# Fitting a nanobody to a charged patch of signal peptidase I

Charged protein surfaces are awkward to bind. Water already suits them, so a binder must replace the hydrogen bonds it displaces. Our site, on a signal peptidase I sequence from Katanobacteria, mixes arginines, lysines and acidic residues with exposed backbone and some aromatic rings.

Target sequence: MSQIETGNLNKKTLENPETRGWVLGNFIDLSLPFHSKDVEIKWGRHKKGETKDSAYVDVPTKALAILIYGKLSIKFPEQDQDIVLEKEGDYIYNEGRLHHILNVFEDSLLITIRWPSLKA

Starting nanobody: QVQLQESGGGLVQAGGSLRLSCAASGNIISTSDNGWYRQAPGKEREFVASIESSGETFYADSVKGRFTISRDNAKNTVYLQMNSLKPEDTAVYYCAVDSDSYWSTGPYYSYWGQGTQVTVSS

Numbering is sequential along each chain, rather than following an antibody scheme. Every structure and outcome here is computed, with no measured affinity behind it.

At the start, binder Asp33 forms salt bridges with target Arg20 and Lys52, and binder Asp98 also pairs with Arg20. Pro107, in the binder's CDR3 loop, rests against target Thr19, Trp22 and Phe27. Each candidate edits the best design so far, called the parent. All edits are to the binder.

## p.Ser30Gly+p.Phe58Asn+p.Gly106Leu

Q: If these edits were made, would predicted binding suffer?

A: Yes, severely. In the parent, CDR1 Ser30 grazes target Thr51, CDR2 Phe58 rests on target Pro17, and CDR3 Gly106 hydrogen-bonds through its backbone to target Trp22. The candidate cannot be placed reliably. Leucine may crowd a spot suited to glycine, but no edit is tested alone.

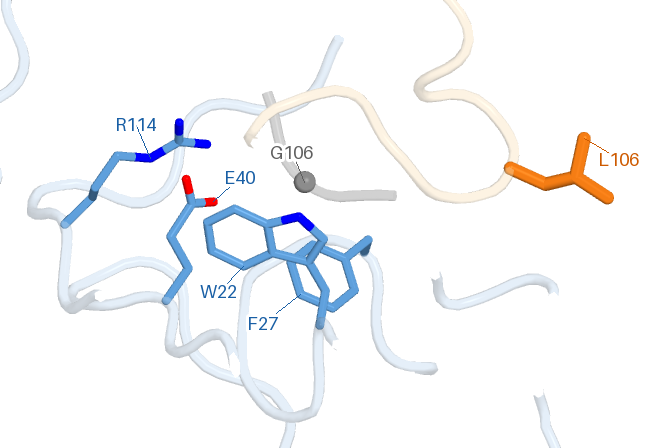
The p.Gly106Leu edit, overlaid on the parent's pose near target Trp22 and Phe27, with the old side chain gray, the new orange and target residues blue. The close-ups each come from a single predicted structure, whose polar contacts are dashed; the discussion ignores those that don't recur across predictions.

## p.Asp33Gln+p.Asp100Leu+p.Tyr102Leu

Q: Is predicted binding gained or reduced with this trio?

A: Greatly reduced, and no dependable pose emerges. In the parent's CDR3, Asp100 only skims the target and Tyr102 makes no lasting contact. Suspicion therefore falls on Gln33, which lacks the charge that paired with target Arg20 and Lys52.

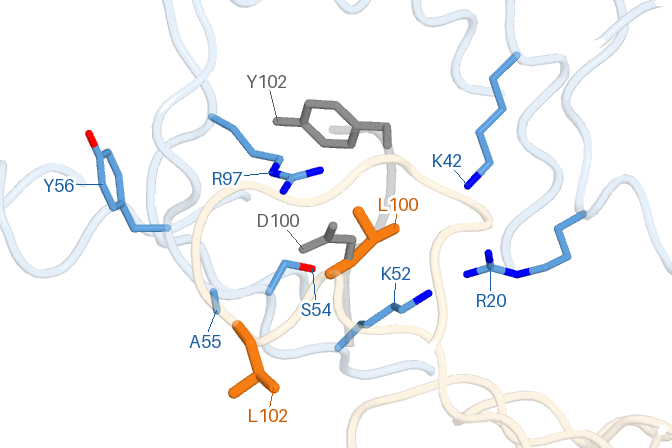
The p.Tyr102Leu and p.Asp100Leu edits, overlaid on the parent's pose near target Ser54, Ala55 and Arg97.

## p.Glu56Trp+p.Ser99Asn+p.Tyr108His

Q: What are these edits likely to do to binding?

A: Likely enhance it. CDR2 Trp56 keeps glutamate's contact with target Lys47 and adds Arg45. In CDR3, Asn99 turns a glancing contact into a backbone-to-backbone hydrogen bond with target Ala55. His108 gives up tyrosine's contact with target Phe27 but retains the backbone bond to Arg20. All three edits enter the parent.

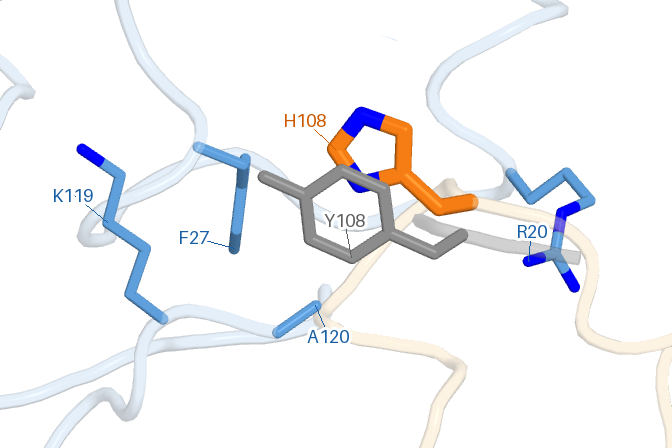
The p.Tyr108His edit beside target Arg20 and Phe27.

## p.Trp56Glu+p.Trp103Asp

Q: Is this variant predicted to bind worse than the parent?

A: No, better. Restored Glu56 touches target Lys47 but not Arg45. In CDR3, Trp103 hardly reached target Ala120, whereas Asp103 makes backbone hydrogen bonds to target Arg97 and Arg114. Binder Asp100 also gains a salt bridge to Arg97. An acidic loop plausibly suits these arginines, and both edits are kept.

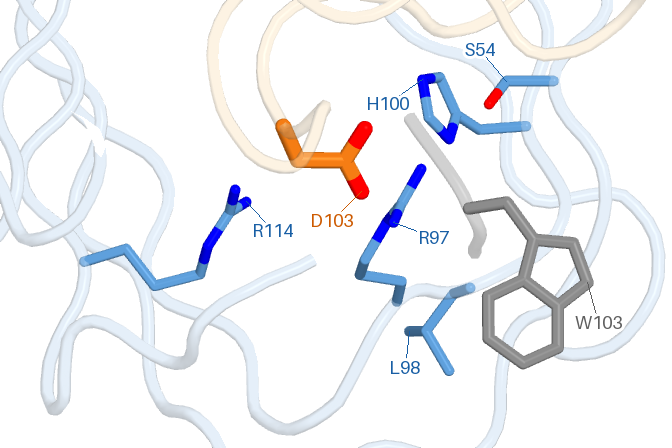
The p.Trp103Asp edit near target Arg97 and Arg114, with the old binder overlaid on the new pose.

## p.Asp33Ser+p.Ser101Thr+p.Thr105Asn

Q: Would modelled binding suffer if these changes were made?

A: Yes, badly. Ser33 loses the salt bridges to target Arg20 and Lys52, again suggesting that this charge matters. In CDR3, Thr101 preserves serine's hydrogen bonds to target Lys42 and His100, but Asn105 drops threonine's bond to target Arg97.

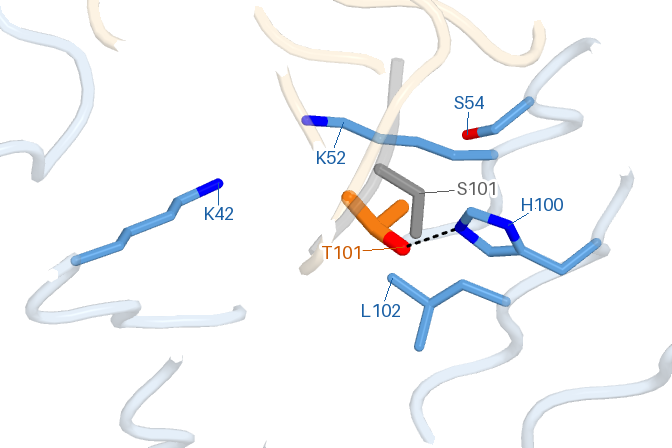
The p.Ser101Thr edit among target Lys42, Ser54 and His100.

## p.Ser53Pro+p.Thr105Ser

Q: Does this pair gain or reduce computed binding?

A: It reduces it sharply. CDR2 Ser53 hydrogen-bonded to the backbone of target Thr51. Proline has no donor to offer and simply leans on target Glu50 and Lys52. Ser105 also loses the bond to target Arg97, so the cause cannot be assigned to one edit.

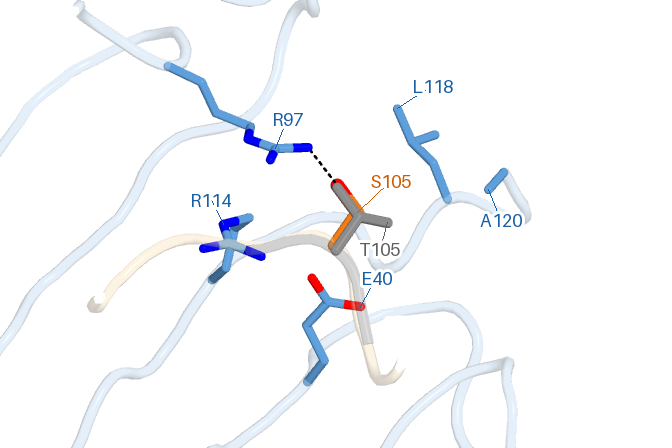
The p.Thr105Ser edit near target Glu40, Arg97 and Arg114.

## p.Ser32Gly+p.Asn99Tyr

Q: What is the likely effect on binding here?

A: Likely a large decline. CDR1 Gly32 loses serine's faint contact with target Thr51 and Lys52. Asn99 was hydrogen-bonding to the backbone of target Asp53, which Tyr99 only brushes. A bulky ring may fit poorly along this stretch of backbone.

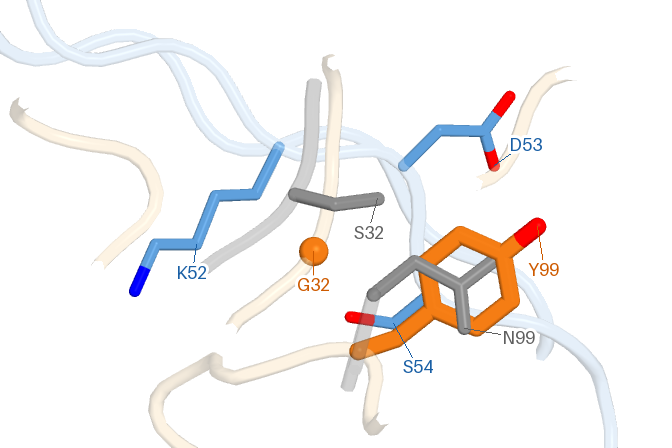
The p.Asn99Tyr and p.Ser32Gly edits near target Lys52, Asp53 and Ser54.

## p.Asp103Tyr+p.Pro107His

Q: Is this candidate a worse predicted binder than the parent?

A: Yes, far worse. The pose moves, and Tyr103 lacks the backbone bonds to target Arg97 and Arg114. His107 loses proline's seat against target Thr19, Trp22 and Phe27. Proline's compact, nonpolar ring probably suits that aromatic patch better than a polar imidazole.

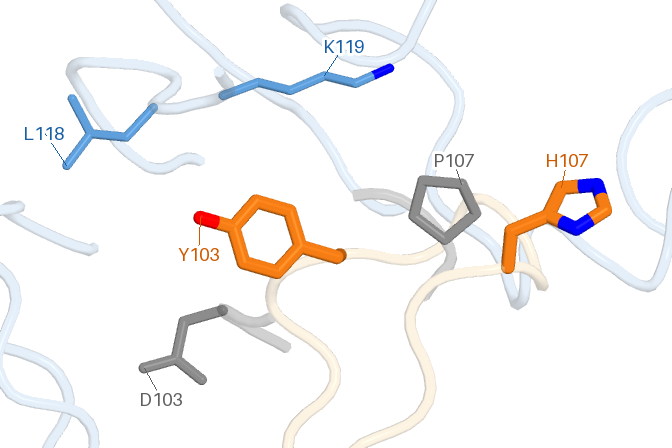
The p.Asp103Tyr and p.Pro107His edits with target Leu118 and Lys119, the old binder overlaid on the new pose.

## p.Asn99Glu+p.Ser101Val+p.Gly106Ser

Q: If CDR3 took these edits, would predicted binding suffer?

A: Yes, heavily, leaving no trustworthy pose to inspect. Glu99 could bring negative charge close to target Asp53, Val101 lacks the hydroxyl available to bond with target His100, and Ser106 adds bulk beside target Trp22. Any of these might contribute.

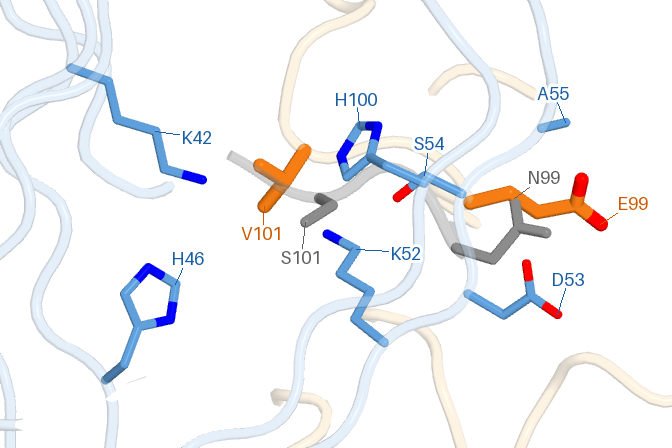
The p.Ser101Val and p.Asn99Glu edits near target Lys42, Asp53 and His100.

## p.Ser104Arg+p.Gly106Ser

Q: Is binding expected to be gained or reduced?

A: Reduced by a wide margin. CDR3 Ser104 hydrogen-bonded to target Trp22 and Arg114. In a shifted pose, Arg104 instead bonds to the backbone of target Pro17 and Glu18, close to Arg20, where like charges may repel. Ser106 loses glycine's bond to Trp22.

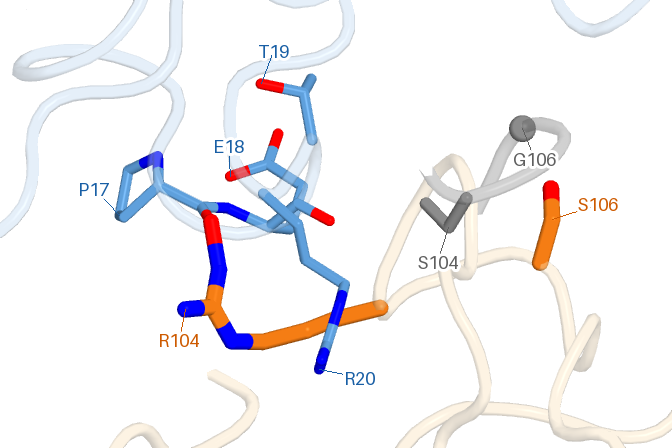
The p.Ser104Arg and p.Gly106Ser edits near target Pro17, Glu18 and Arg20, with the old binder overlaid on the new pose.

## p.Asp100Gly+p.Tyr102Asp+p.Thr105Ser

Q: What is this combination likely to do to binding?

A: Likely enhance it. Gly100 surrenders the salt bridge to target Arg97, and Asp102 abandons tyrosine's extensive contacts, including target Ile74 and Leu110. As the pose shifts, position 105 swaps its hydrogen bond from target Arg97 to Glu40, and binder Thr31 regains a backbone bond with target Asp53. These contacts alone do not explain the gain. All three edits carry forward, including Ser105, which earlier accompanied a decline.

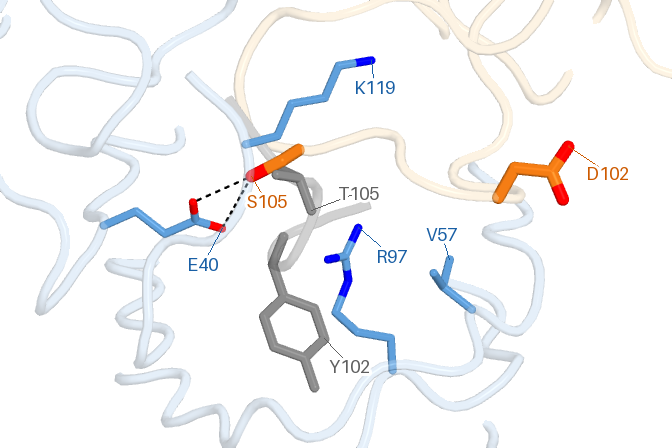
The p.Tyr102Asp and p.Thr105Ser edits near target Glu40, Val57 and Arg97, with the old binder overlaid on the new pose.

## p.Ser54Asn+p.Glu56Asn+p.Pro107Gly

Q: Does this variant bind worse than the parent in the prediction?

A: Yes, much worse. The CDR2 asparagines add hydrogen bonds to target Glu50 and Lys47, which their predecessors merely touched. Gly107 keeps the backbone bond to target Arg20 but loses Thr19, Trp22 and Phe27, and the pose moves. The new polar bonds apparently cannot make up for the missing ring.

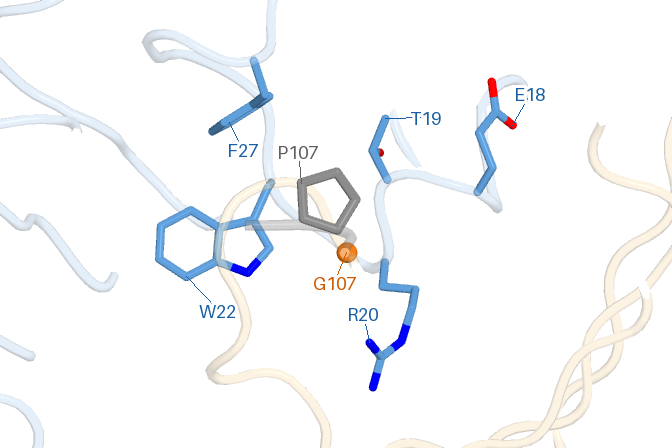
The p.Pro107Gly edit beside target Thr19, Trp22 and Phe27.

## p.Ser30His+p.Asn99Trp+p.His108Phe

Q: Would these substitutions hurt predicted binding?

A: Yes, greatly. His30, like serine, scarcely meets target Thr51. Trp99 lies against target Asp53 but loses the backbone bond to Ala55. Phe108 keeps the bond to target Arg20 and reaches Phe27, while losing histidine's hydrogen bond to the Ala120 backbone. Aromatic contact may be a poor trade for those bonds.

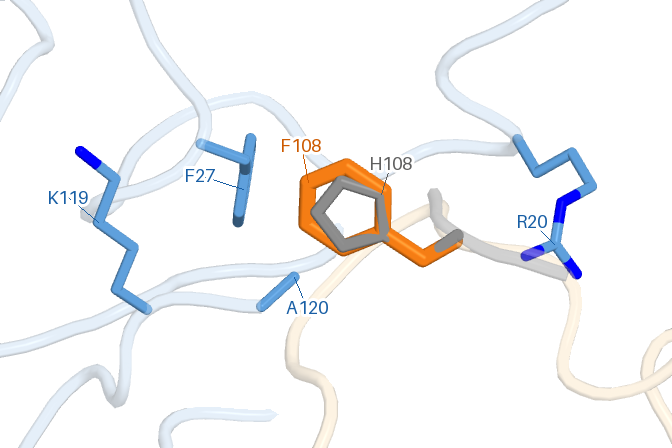
The p.His108Phe edit among target Arg20, Phe27 and Ala120.

## p.Asp98Glu+p.Gly106Leu

Q: Is modelled binding gained or reduced with this pair?

A: Steeply reduced, with no reliable placement. Glu98 keeps the charge that paired with target Arg20 but lengthens its reach. Leu106 again replaces the glycine beside target Trp22. Every candidate replacing that glycine fares poorly, suggesting tight space or a special backbone shape, although other edits always come along.

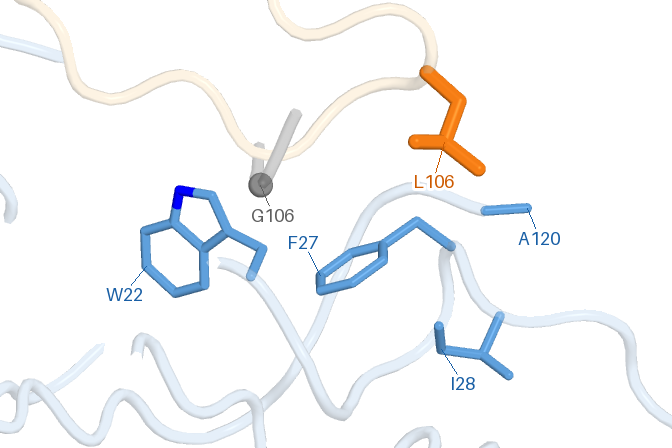
The p.Gly106Leu edit, overlaid on the parent's pose near target Trp22, Phe27 and Ile28.

## p.Phe58Gly+p.Asp102Ser

Q: What are these two edits likely to do to binding?

A: Likely enhance it. Gly58 gives up most of the contact with target Pro17, which binder framework residue Phe47 picks up. Asp102 only grazed target Val57, whereas Ser102 makes a backbone hydrogen bond to target Arg97. Smaller residues may let the loops settle closer. Both edits are kept.

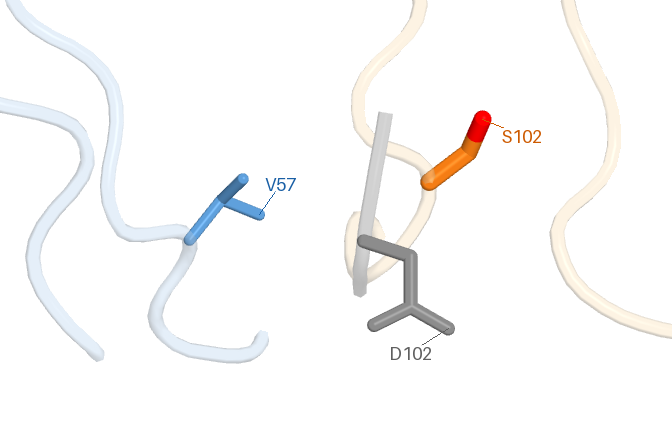
The p.Asp102Ser edit near target Val57.

## p.Asn99Arg+p.His108Trp

Q: Is this variant expected to bind worse than the parent?

A: Yes, worse. Arg99 keeps the backbone bond to target Ala55 and adds a salt bridge to Asp53. Trp108 keeps the bond to target Arg20 and adds contact with Phe27 and Ala120. However, binder Gly100 and Ser102 lose their backbone bonds to target Arg97, perhaps because the added bulk displaces the loop.

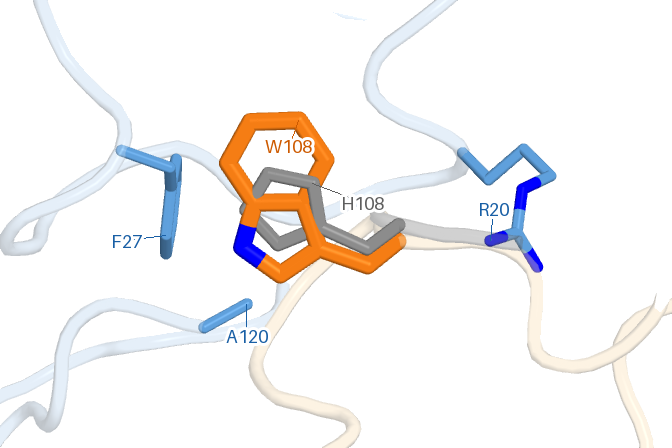
The p.His108Trp edit beside target Arg20, Phe27 and Ala120.

## The resulting design

The best design carries p.Phe58Gly+p.Ser99Asn+p.Asp100Gly+p.Tyr102Ser+p.Trp103Asp+p.Thr105Ser+p.Tyr108His. It is predicted to bind far better than the start, with a confidently modelled interface.

Final sequence: QVQLQESGGGLVQAGGSLRLSCAASGNIISTSDNGWYRQAPGKEREFVASIESSGETGYADSVKGRFTISRDNAKNTVYLQMNSLKPEDTAVYYCAVDNGSSDSSGPHYSYWGQGTQVTVSS

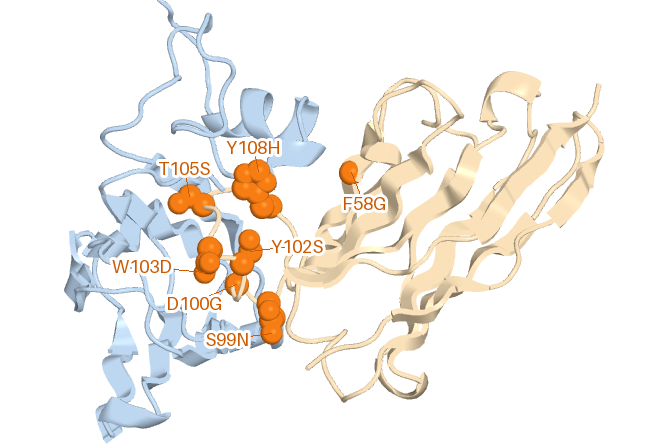
The final complex, with the target pale blue, the binder pale orange and side chains that differ from the start as orange spheres.

## What this target wants

Because edits came in groups, these preferences are inferences. The predictions favor acidic anchors: binder Asp33 facing target Arg20 and Lys52, and Asp98 facing Arg20. Against the aromatic patch of target Trp22 and Phe27, they favor Gly106 followed by Pro107.

Elsewhere, they favor compact residues that leave backbone free to hydrogen-bond. Binder Thr31 and Asn99 meet target Asp53 and Ala55. Binder Gly100, Ser102 and Ser104 engage target Arg97, while His108 bonds to Arg20. Small hydroxyl side chains serve at binder Ser53 and Ser105, facing target Glu50 and Glu40.

The predictions disfavor neutralizing binder position 33, replacing Gly106 or Pro107, putting positive charge at 104, and enlarging Asn99 or His108. An extra contact seems to help little when it costs the surrounding hydrogen bonds.